Interviewer: An arginine flanked by leucines on a helix marks this site on Sigma-70, region 4, from Methanotrichaceae.

The target is: MLPPFIYRGDSFQGITSEPESALKDAILLRLRLISGFNAEEKFPRIDARVSIGVGEIDRLPDEGYRLGDVGEMNGEAFEYSGLQLDRIKNERRNLAVKTPWEETNQELEIHCKMIDRLIDRWTKKKCEAVMYRLEGRTLKEIGEMLNIDGSAVHYRLAQTDYEIVELIIQRYSDVIRNKAEMCGSDEDPGFR

The starting nanobody is: EVQLVESGGGLVQPGGSLTLSCAASGFTFLISAMAWYRQAPGKKRELVAGISLFDRTNYMDSVKGRFTISRDNAKNSVYLQMNSLRAEDTAVYYCATTTEISLKRDLALVDFDLWGQGTLVTVSS

The predicted pose of the binder on its target:
Amino acid sequence: MLPPFIYRGDSFQGITSEPESALKDAILLRLRLISGFNAEEKFPRIDARVSIGVGEIDRLPDEGYRLGDVGEMNGEAFEYSGLQLDRIKNERRNLAVKTPWEETNQELEIHCKMIDRLIDRWTKKKCEAVMYRLEGRTLKEIGEMLNIDGSAVHYRLAQTDYEIVELIIQRYSDVIRNKAEMCGSDEDPGFR
Amino acid sequence: EVQLVESGGGLVQPGGSLTLSCAASGFTFLISAMAWYRQAPGKKRELVAGISLFDRTNYMDSVKGRFTISRDNAKNSVYLQMNSLRAEDTAVYYCATTTEISLKRDLALVDFDLWGQGTLVTVSS
Repeated sequence: MLPPFIYRGDSFQGITSEPESALKDAILLRLRLISGFNAEEKFPRIDARVSIGVGEIDRLPDEGYRLGDVGEMNGEAFEYSGLQLDRIKNERRNLAVKTPWEETNQELEIHCKMIDRLIDRWTKKKCEAVMYRLEGRTLKEIGEMLNIDGSAVHYRLAQTDYEIVELIIQRYSDVIRNKAEMCGSDEDPGFR
Repeated sequence: EVQLVESGGGLVQPGGSLTLSCAASGFTFLISAMAWYRQAPGKKRELVAGISLFDRTNYMDSVKGRFTISRDNAKNSVYLQMNSLRAEDTAVYYCATTTEISLKRDLALVDFDLWGQGTLVTVSS
């Protein structure tokens, strides 16, 4: 299984063998950074700008699943992510996805803007709780991790509308899977 | 520059406990997976326990239920609580991290490229 992302300064480009999870992974990374070392609001809020490109990449000989040299990776996914990163920086946005499929791009544009609006409204502690929830933890597990009871976790999550984020993540996953199947390839998709 | 410094090793009797600490400096460790490896004489270095960017933990089978990995973000530290120690746990224990952000769920697949100097744990009567 290939690594999902390569860190490059305060912006991210990378290639992943799991393109279906790339949006979720980007959101989780942002929430990790925003919640930070200490989720108290008095500490600085640190975020990241993440550009995801979905498309075909060439495999390296003998391979081909190593992701250490982004500069030698082809092609469509890398170009999409790079051009898009410059665009959303100018738009003051932190998330975008570009694919070869324009209808998909139009839908994801709306979804990424909605995600940015939701995250912008969350406190750092809400970001922390949503992060663990999206990562698959139960409310009880989150409570144990944060040393608060499960009802406090439920209350913290209740004002986030994070279920909308879950729906967007699921929709993205379904669309990418469906489009990959229509192309009829077993390619190792990589993106950012 | 990134530095990892382990401490807490020593001589302990079978059944005893030790807590290993790893202090990290010079990087934002919250965005890195962290792990403990060990190497006994004549053996390959092996993953003992790991903790992901999102605080998921992973343990080798022989230490499950006895060892607990944790991190304290405020102190930039990762810990290994070792209970019910056995002679086979004798090894040099290394703290490790990676310079790449890793979202991998299986920490055995992470390419750890930064290592501490190690701390010796000896379990002997």

How are its variants compared?

Designer: Structures and binding outcomes alike come from computed models of the complex, not from measurements. Numbering runs sequentially along each chain, without an antibody scheme, making that arginine the target's Arg32. Every mutation is in the binder, applied to the best design so far.

Interviewer: In CDR3, Lys104 only grazes target Met1 and Leu2. What does Lys104 to Thr do?

Designer: The design is predicted to bind more weakly. Threonine finds no lasting contact, and the binder shifts, losing its Phe54 contacts with target Arg32 and Arg137 while reaching target Tyr7. The cost seems indirect.

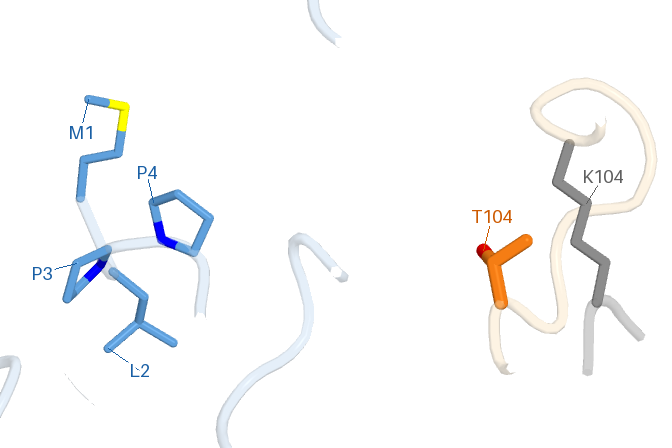
Lys104 to Thr near target Met1, Leu2, Pro3 and Pro4, with the old side chain gray, the new orange and target residues blue. Dashes in these pictures mark polar contacts in a single prediction; some don't hold up in repeat predictions, and the text doesn't count them.

Interviewer: And Leu103 to Phe, where leucine rests against target Phe5?

Designer: This is predicted to bind more tightly and becomes the best design so far. In a shifted pose, Phe103 lies against target Asp25 and Leu29, and binder Ile31 also reaches that leucine. The broader ring probably suits this helix face.

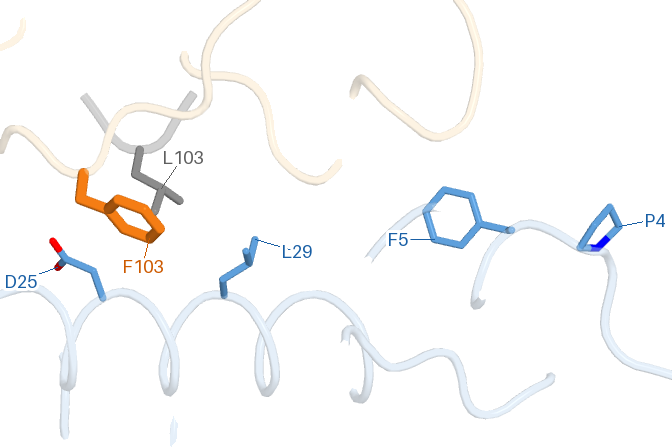
Leu103 to Phe, with target Pro4, Phe5, Asp25 and Leu29.

Interviewer: Leu30 in CDR1 touches target Arg32, Leu33 and Gly36. What about Leu30 to Asp?

Designer: Predicted binding weakens. Aspartate merely brushes Arg32, suggesting that an opposite charge cannot replace nonpolar packing here.

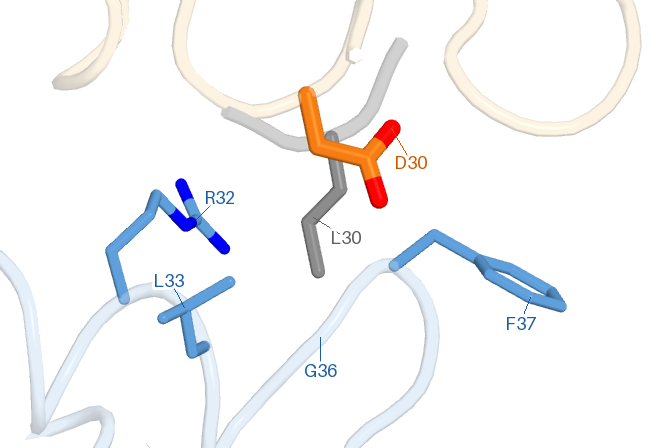
Leu30 to Asp, with target Arg32, Leu33, Gly36 and Phe37.

Interviewer: Arg56 in CDR2 forms a salt bridge with target Glu135 and hydrogen-bonds to its backbone. How does Arg56 to Tyr fare?

Designer: It is predicted to bind more weakly. The ring still leans on Glu135, but the charge pairing and hydrogen bond disappear, which likely explains the drop.

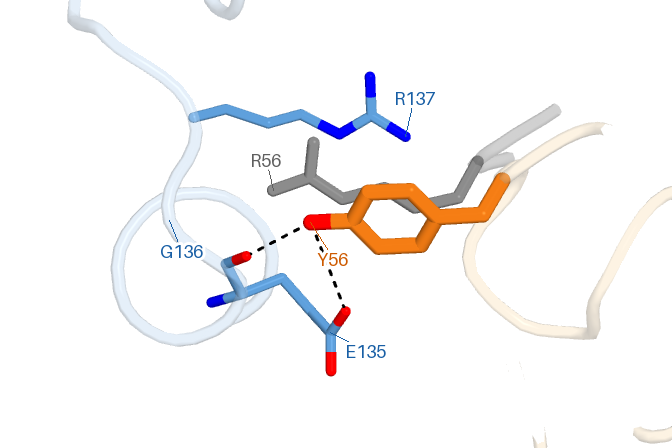
Arg56 to Tyr, with target Glu135, Gly136 and Arg137.

Interviewer: What of Phe27 to Leu, at a CDR1 position without lasting target contact?

Designer: Predicted binding is about the same, so Phe27 stays. Leucine also remains off the target, and packing gains and losses elsewhere may cancel.

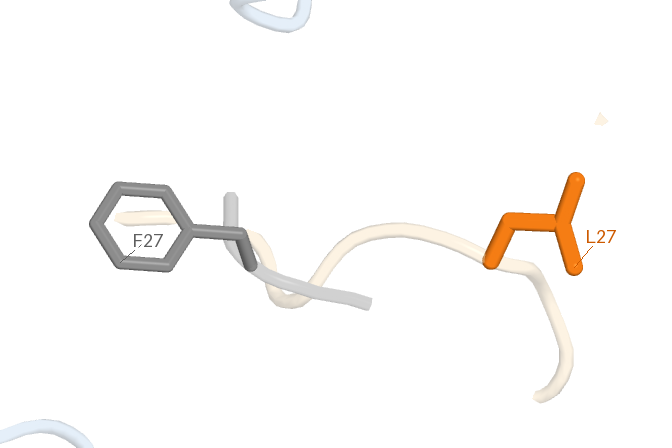
Phe27 to Leu, with the old binder overlaid on the new pose and no target residue close enough to draw.

Interviewer: Arg105 in CDR3 sits near target Lys24, another positive charge. What follows from Arg105 to Leu?

Designer: The design is predicted to bind much more weakly, with no reliable placement on the target. Removing a repulsion might be expected to help, so the contacts don't explain this.

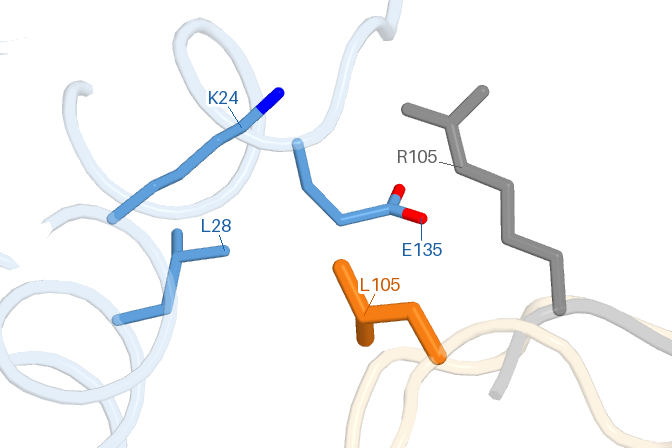
Arg105 to Leu, overlaid on the earlier pose, with target Lys24, Leu28 and Glu135.

Interviewer: Leu53 in CDR2 has a backbone hydrogen bond with target Arg32. And Leu53 to Asp?

Designer: Far weaker binding is predicted, and the pose is uncertain. Possibly a charge is costly to bury here, even near an arginine.

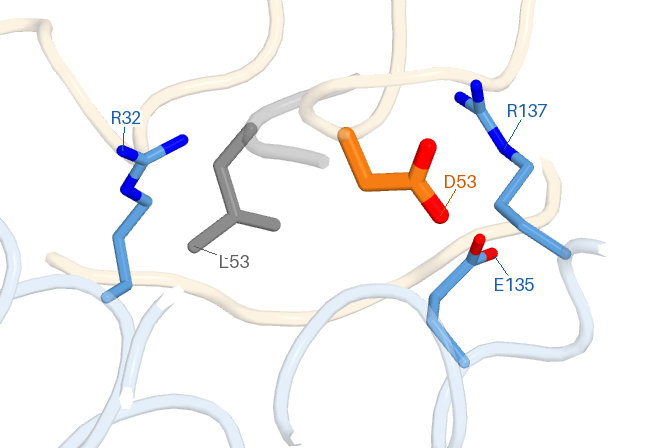
Leu53 to Asp, overlaid on the earlier pose, with target Arg32, Glu135 and Arg137.

Interviewer: Ile101 in CDR3 nestles against target Phe12 and Leu29. What does Ile101 to Arg do?

Designer: That design is predicted to bind more weakly. Arginine meets target Leu67 instead, and binder Asn73 loses target Phe37. The original hydrophobic patch probably prefers a nonpolar partner.

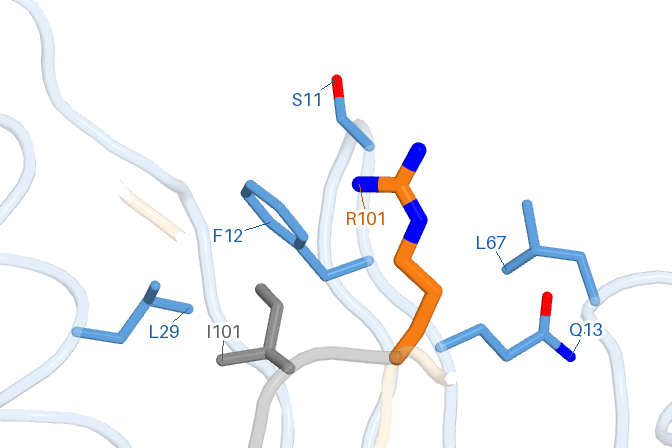
Ile101 to Arg, with target residues including Phe12, Leu29 and Leu67.

Interviewer: Suppose Phe27 to Tyr, Leu53 to Tyr and Arg105 to Leu come together. The originals are, respectively, off the target, hydrogen-bonded to its Arg32 and near its Lys24.

Designer: Predicted binding falls sharply, and no convincing pose emerges. Arg105 to Leu does that alone and may suffice here; the other mutations cannot be judged separately.

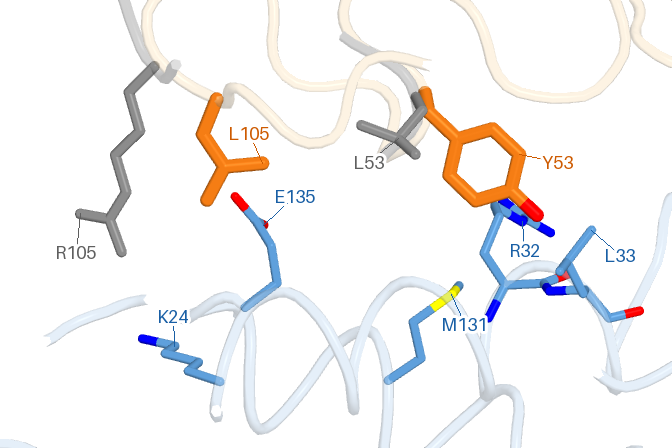
Leu53 to Tyr and Arg105 to Leu, overlaid on the earlier pose, with target residues including Lys24, Arg32 and Glu135.

Interviewer: What about Leu30 to Ile, where leucine covers target Arg32, Leu33 and Gly36?

Designer: It is predicted to bind more tightly, so Ile30 joins Phe103 in the best design so far. It keeps Arg32 and Gly36 and trades Leu33 for target Phe37. Branching nearer the backbone may fit better where this helix gives way to a loop.

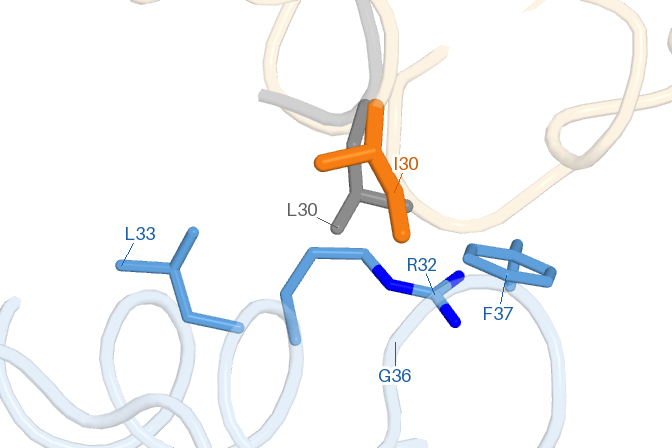
Leu30 to Ile, with target Arg32, Leu33, Gly36 and Phe37.

Interviewer: Now combine Ile30 to Leu, Asp55 to Ile and Phe103 to Arg. Ile30 and Phe103 pack as described, while Asp55 in CDR2 forms a salt bridge with target Arg32 and hydrogen bonds with target Tyr132 and Arg137.

Designer: The combination is predicted to bind much more weakly and has no dependable pose. Lost packing and lost polar contacts could both contribute, but no single mutation can take the blame.

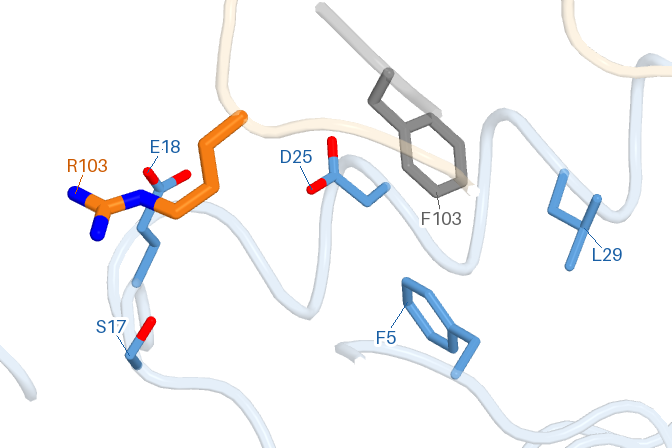
Phe103 to Arg, overlaid on the earlier pose, with target residues including Phe5, Asp25 and Leu29.

Interviewer: And Asp55 to Trp alone, starting from that same polar network?

Designer: Predicted binding is far weaker, again without a trustworthy pose. A bulky, uncharged ring probably fits poorly between target Arg32, Tyr132 and Arg137.

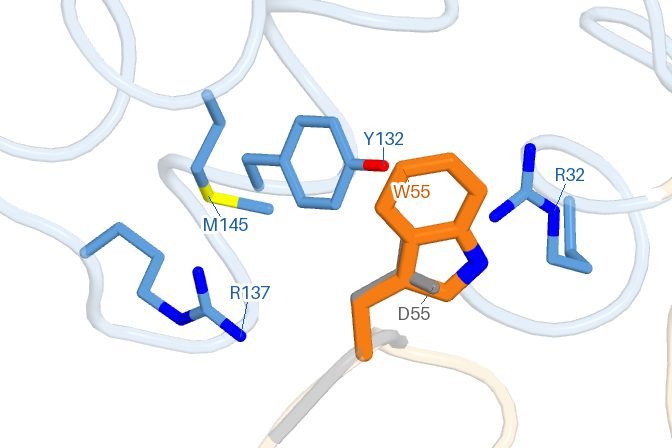
Asp55 to Trp, overlaid on the earlier pose, with target Arg32, Tyr132, Arg137 and Met145.

Interviewer: Ile31 in CDR1 contacts target Phe12, Leu29 and Leu33. How does Ile31 to Val compare?

Designer: Predicted binding is essentially unchanged, and Ile31 stays. Valine loses Phe12 but keeps the leucines, which may be the more important partners.

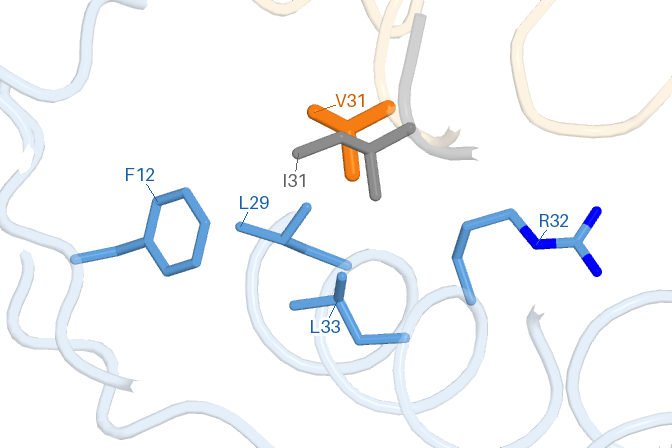
Ile31 to Val, with target Phe12, Leu29, Arg32 and Leu33.

Interviewer: Arg105, still near target Lys24, now makes a salt bridge and hydrogen bond with target Glu135. What about Arg105 to Tyr?

Designer: This design is predicted to bind much more weakly. Tyrosine has no stable partner, the pose moves, and binder Ile101 leaves target Leu29. Together with the leucine result, that suggests positive charge matters here.

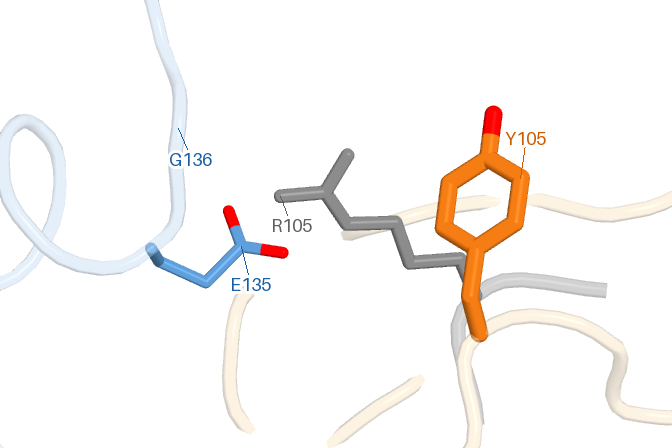
Arg105 to Tyr, with target Glu135 and Gly136.

Interviewer: Arg56 pairs with target Glu135 and also lies against target Arg137. What does Arg56 to His do?

Designer: Weaker binding is predicted. Histidine touches and hydrogen-bonds to Glu135 but, like tyrosine, forms no salt bridge, again pointing to charge.

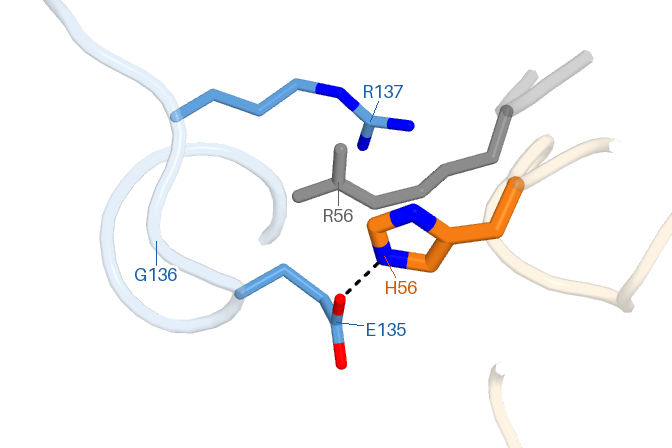
Arg56 to His, with target Glu135, Gly136 and Arg137.

Interviewer: And Phe103 to Tyr, where the ring sits on target Asp25 and Leu29?

Designer: It is predicted to bind more weakly. Tyrosine keeps only Asp25, and as the pose shifts, binder Ile101 loses target Leu29 and binder Arg105 loses target Glu135. The added hydroxyl may be hard to accommodate on this partly nonpolar surface.

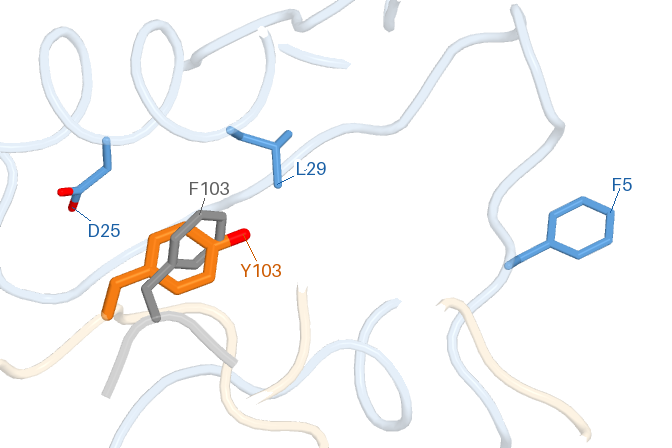
Phe103 to Tyr, with target Phe5, Asp25 and Leu29.

Interviewer: Consider Asp55 to Glu, Glu100 to Ile and Arg105 to Lys together. Asp55 engages target Arg32, Tyr132 and Arg137, Glu100 in CDR3 has no regular partner, and Arg105 pairs with target Glu135.

Designer: The design is predicted to bind more tightly, and all three are kept. Ile100 meets target Tyr65 and Phe103 gains target Leu28, though Ile101 loses target Phe12. Glu55 only skims target Arg137 and Met145, and Lys105 hardly reaches Glu135. New hydrophobic packing may outweigh the lost polar bonds while positions 55 and 105 retain their charges, but no mutation is isolated.

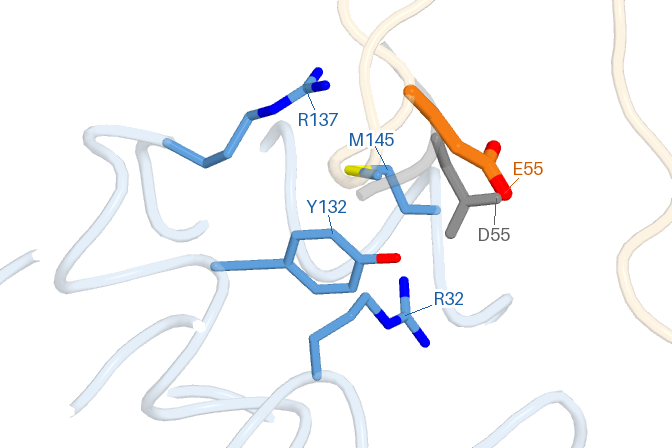
Asp55 to Glu, with target Arg32, Tyr132, Arg137 and Met145.

Interviewer: Which design is best overall?

Designer: That one, carrying Leu30 to Ile, Asp55 to Glu, Glu100 to Ile, Leu103 to Phe and Arg105 to Lys. It has a confidently modelled interface and is predicted to bind much more tightly than the start.

Its sequence is: EVQLVESGGGLVQPGGSLTLSCAASGFTFIISAMAWYRQAPGKKRELVAGISLFERTNYMDSVKGRFTISRDNAKNSVYLQMNSLRAEDTAVYYCATTTIISFKKDLALVDFDLWGQGTLVTVSS

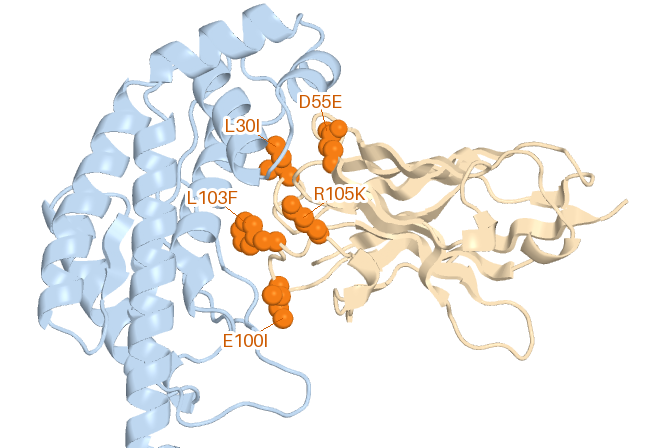
The whole final complex, with the target pale blue, the binder pale orange and side chains that differ from the start as orange spheres.

Interviewer: So what does this target want from a binder?

Designer: The predictions favor nonpolar packing along the target helix from Asp25 to Leu33, using binder Ile30, Ile or Val at 31, Leu53, Ile101 and Phe103. Binder Phe54 also lies against target Leu28, Met131 and Glu135, and framework Asn73 and Ala74 meet target Phe37, though none of these three is varied.

They also favor binder Arg56 pairing with target Glu135 and, more tentatively, an acidic side chain at 55 and a positive one at 105. Glu55, Ile100 and Lys105 are supported only as a set. They argue against aspartate at 30 or 53, arginine at 101, tyrosine at 103, threonine at 104, tryptophan at 55, and uncharged replacements at 56 or 105.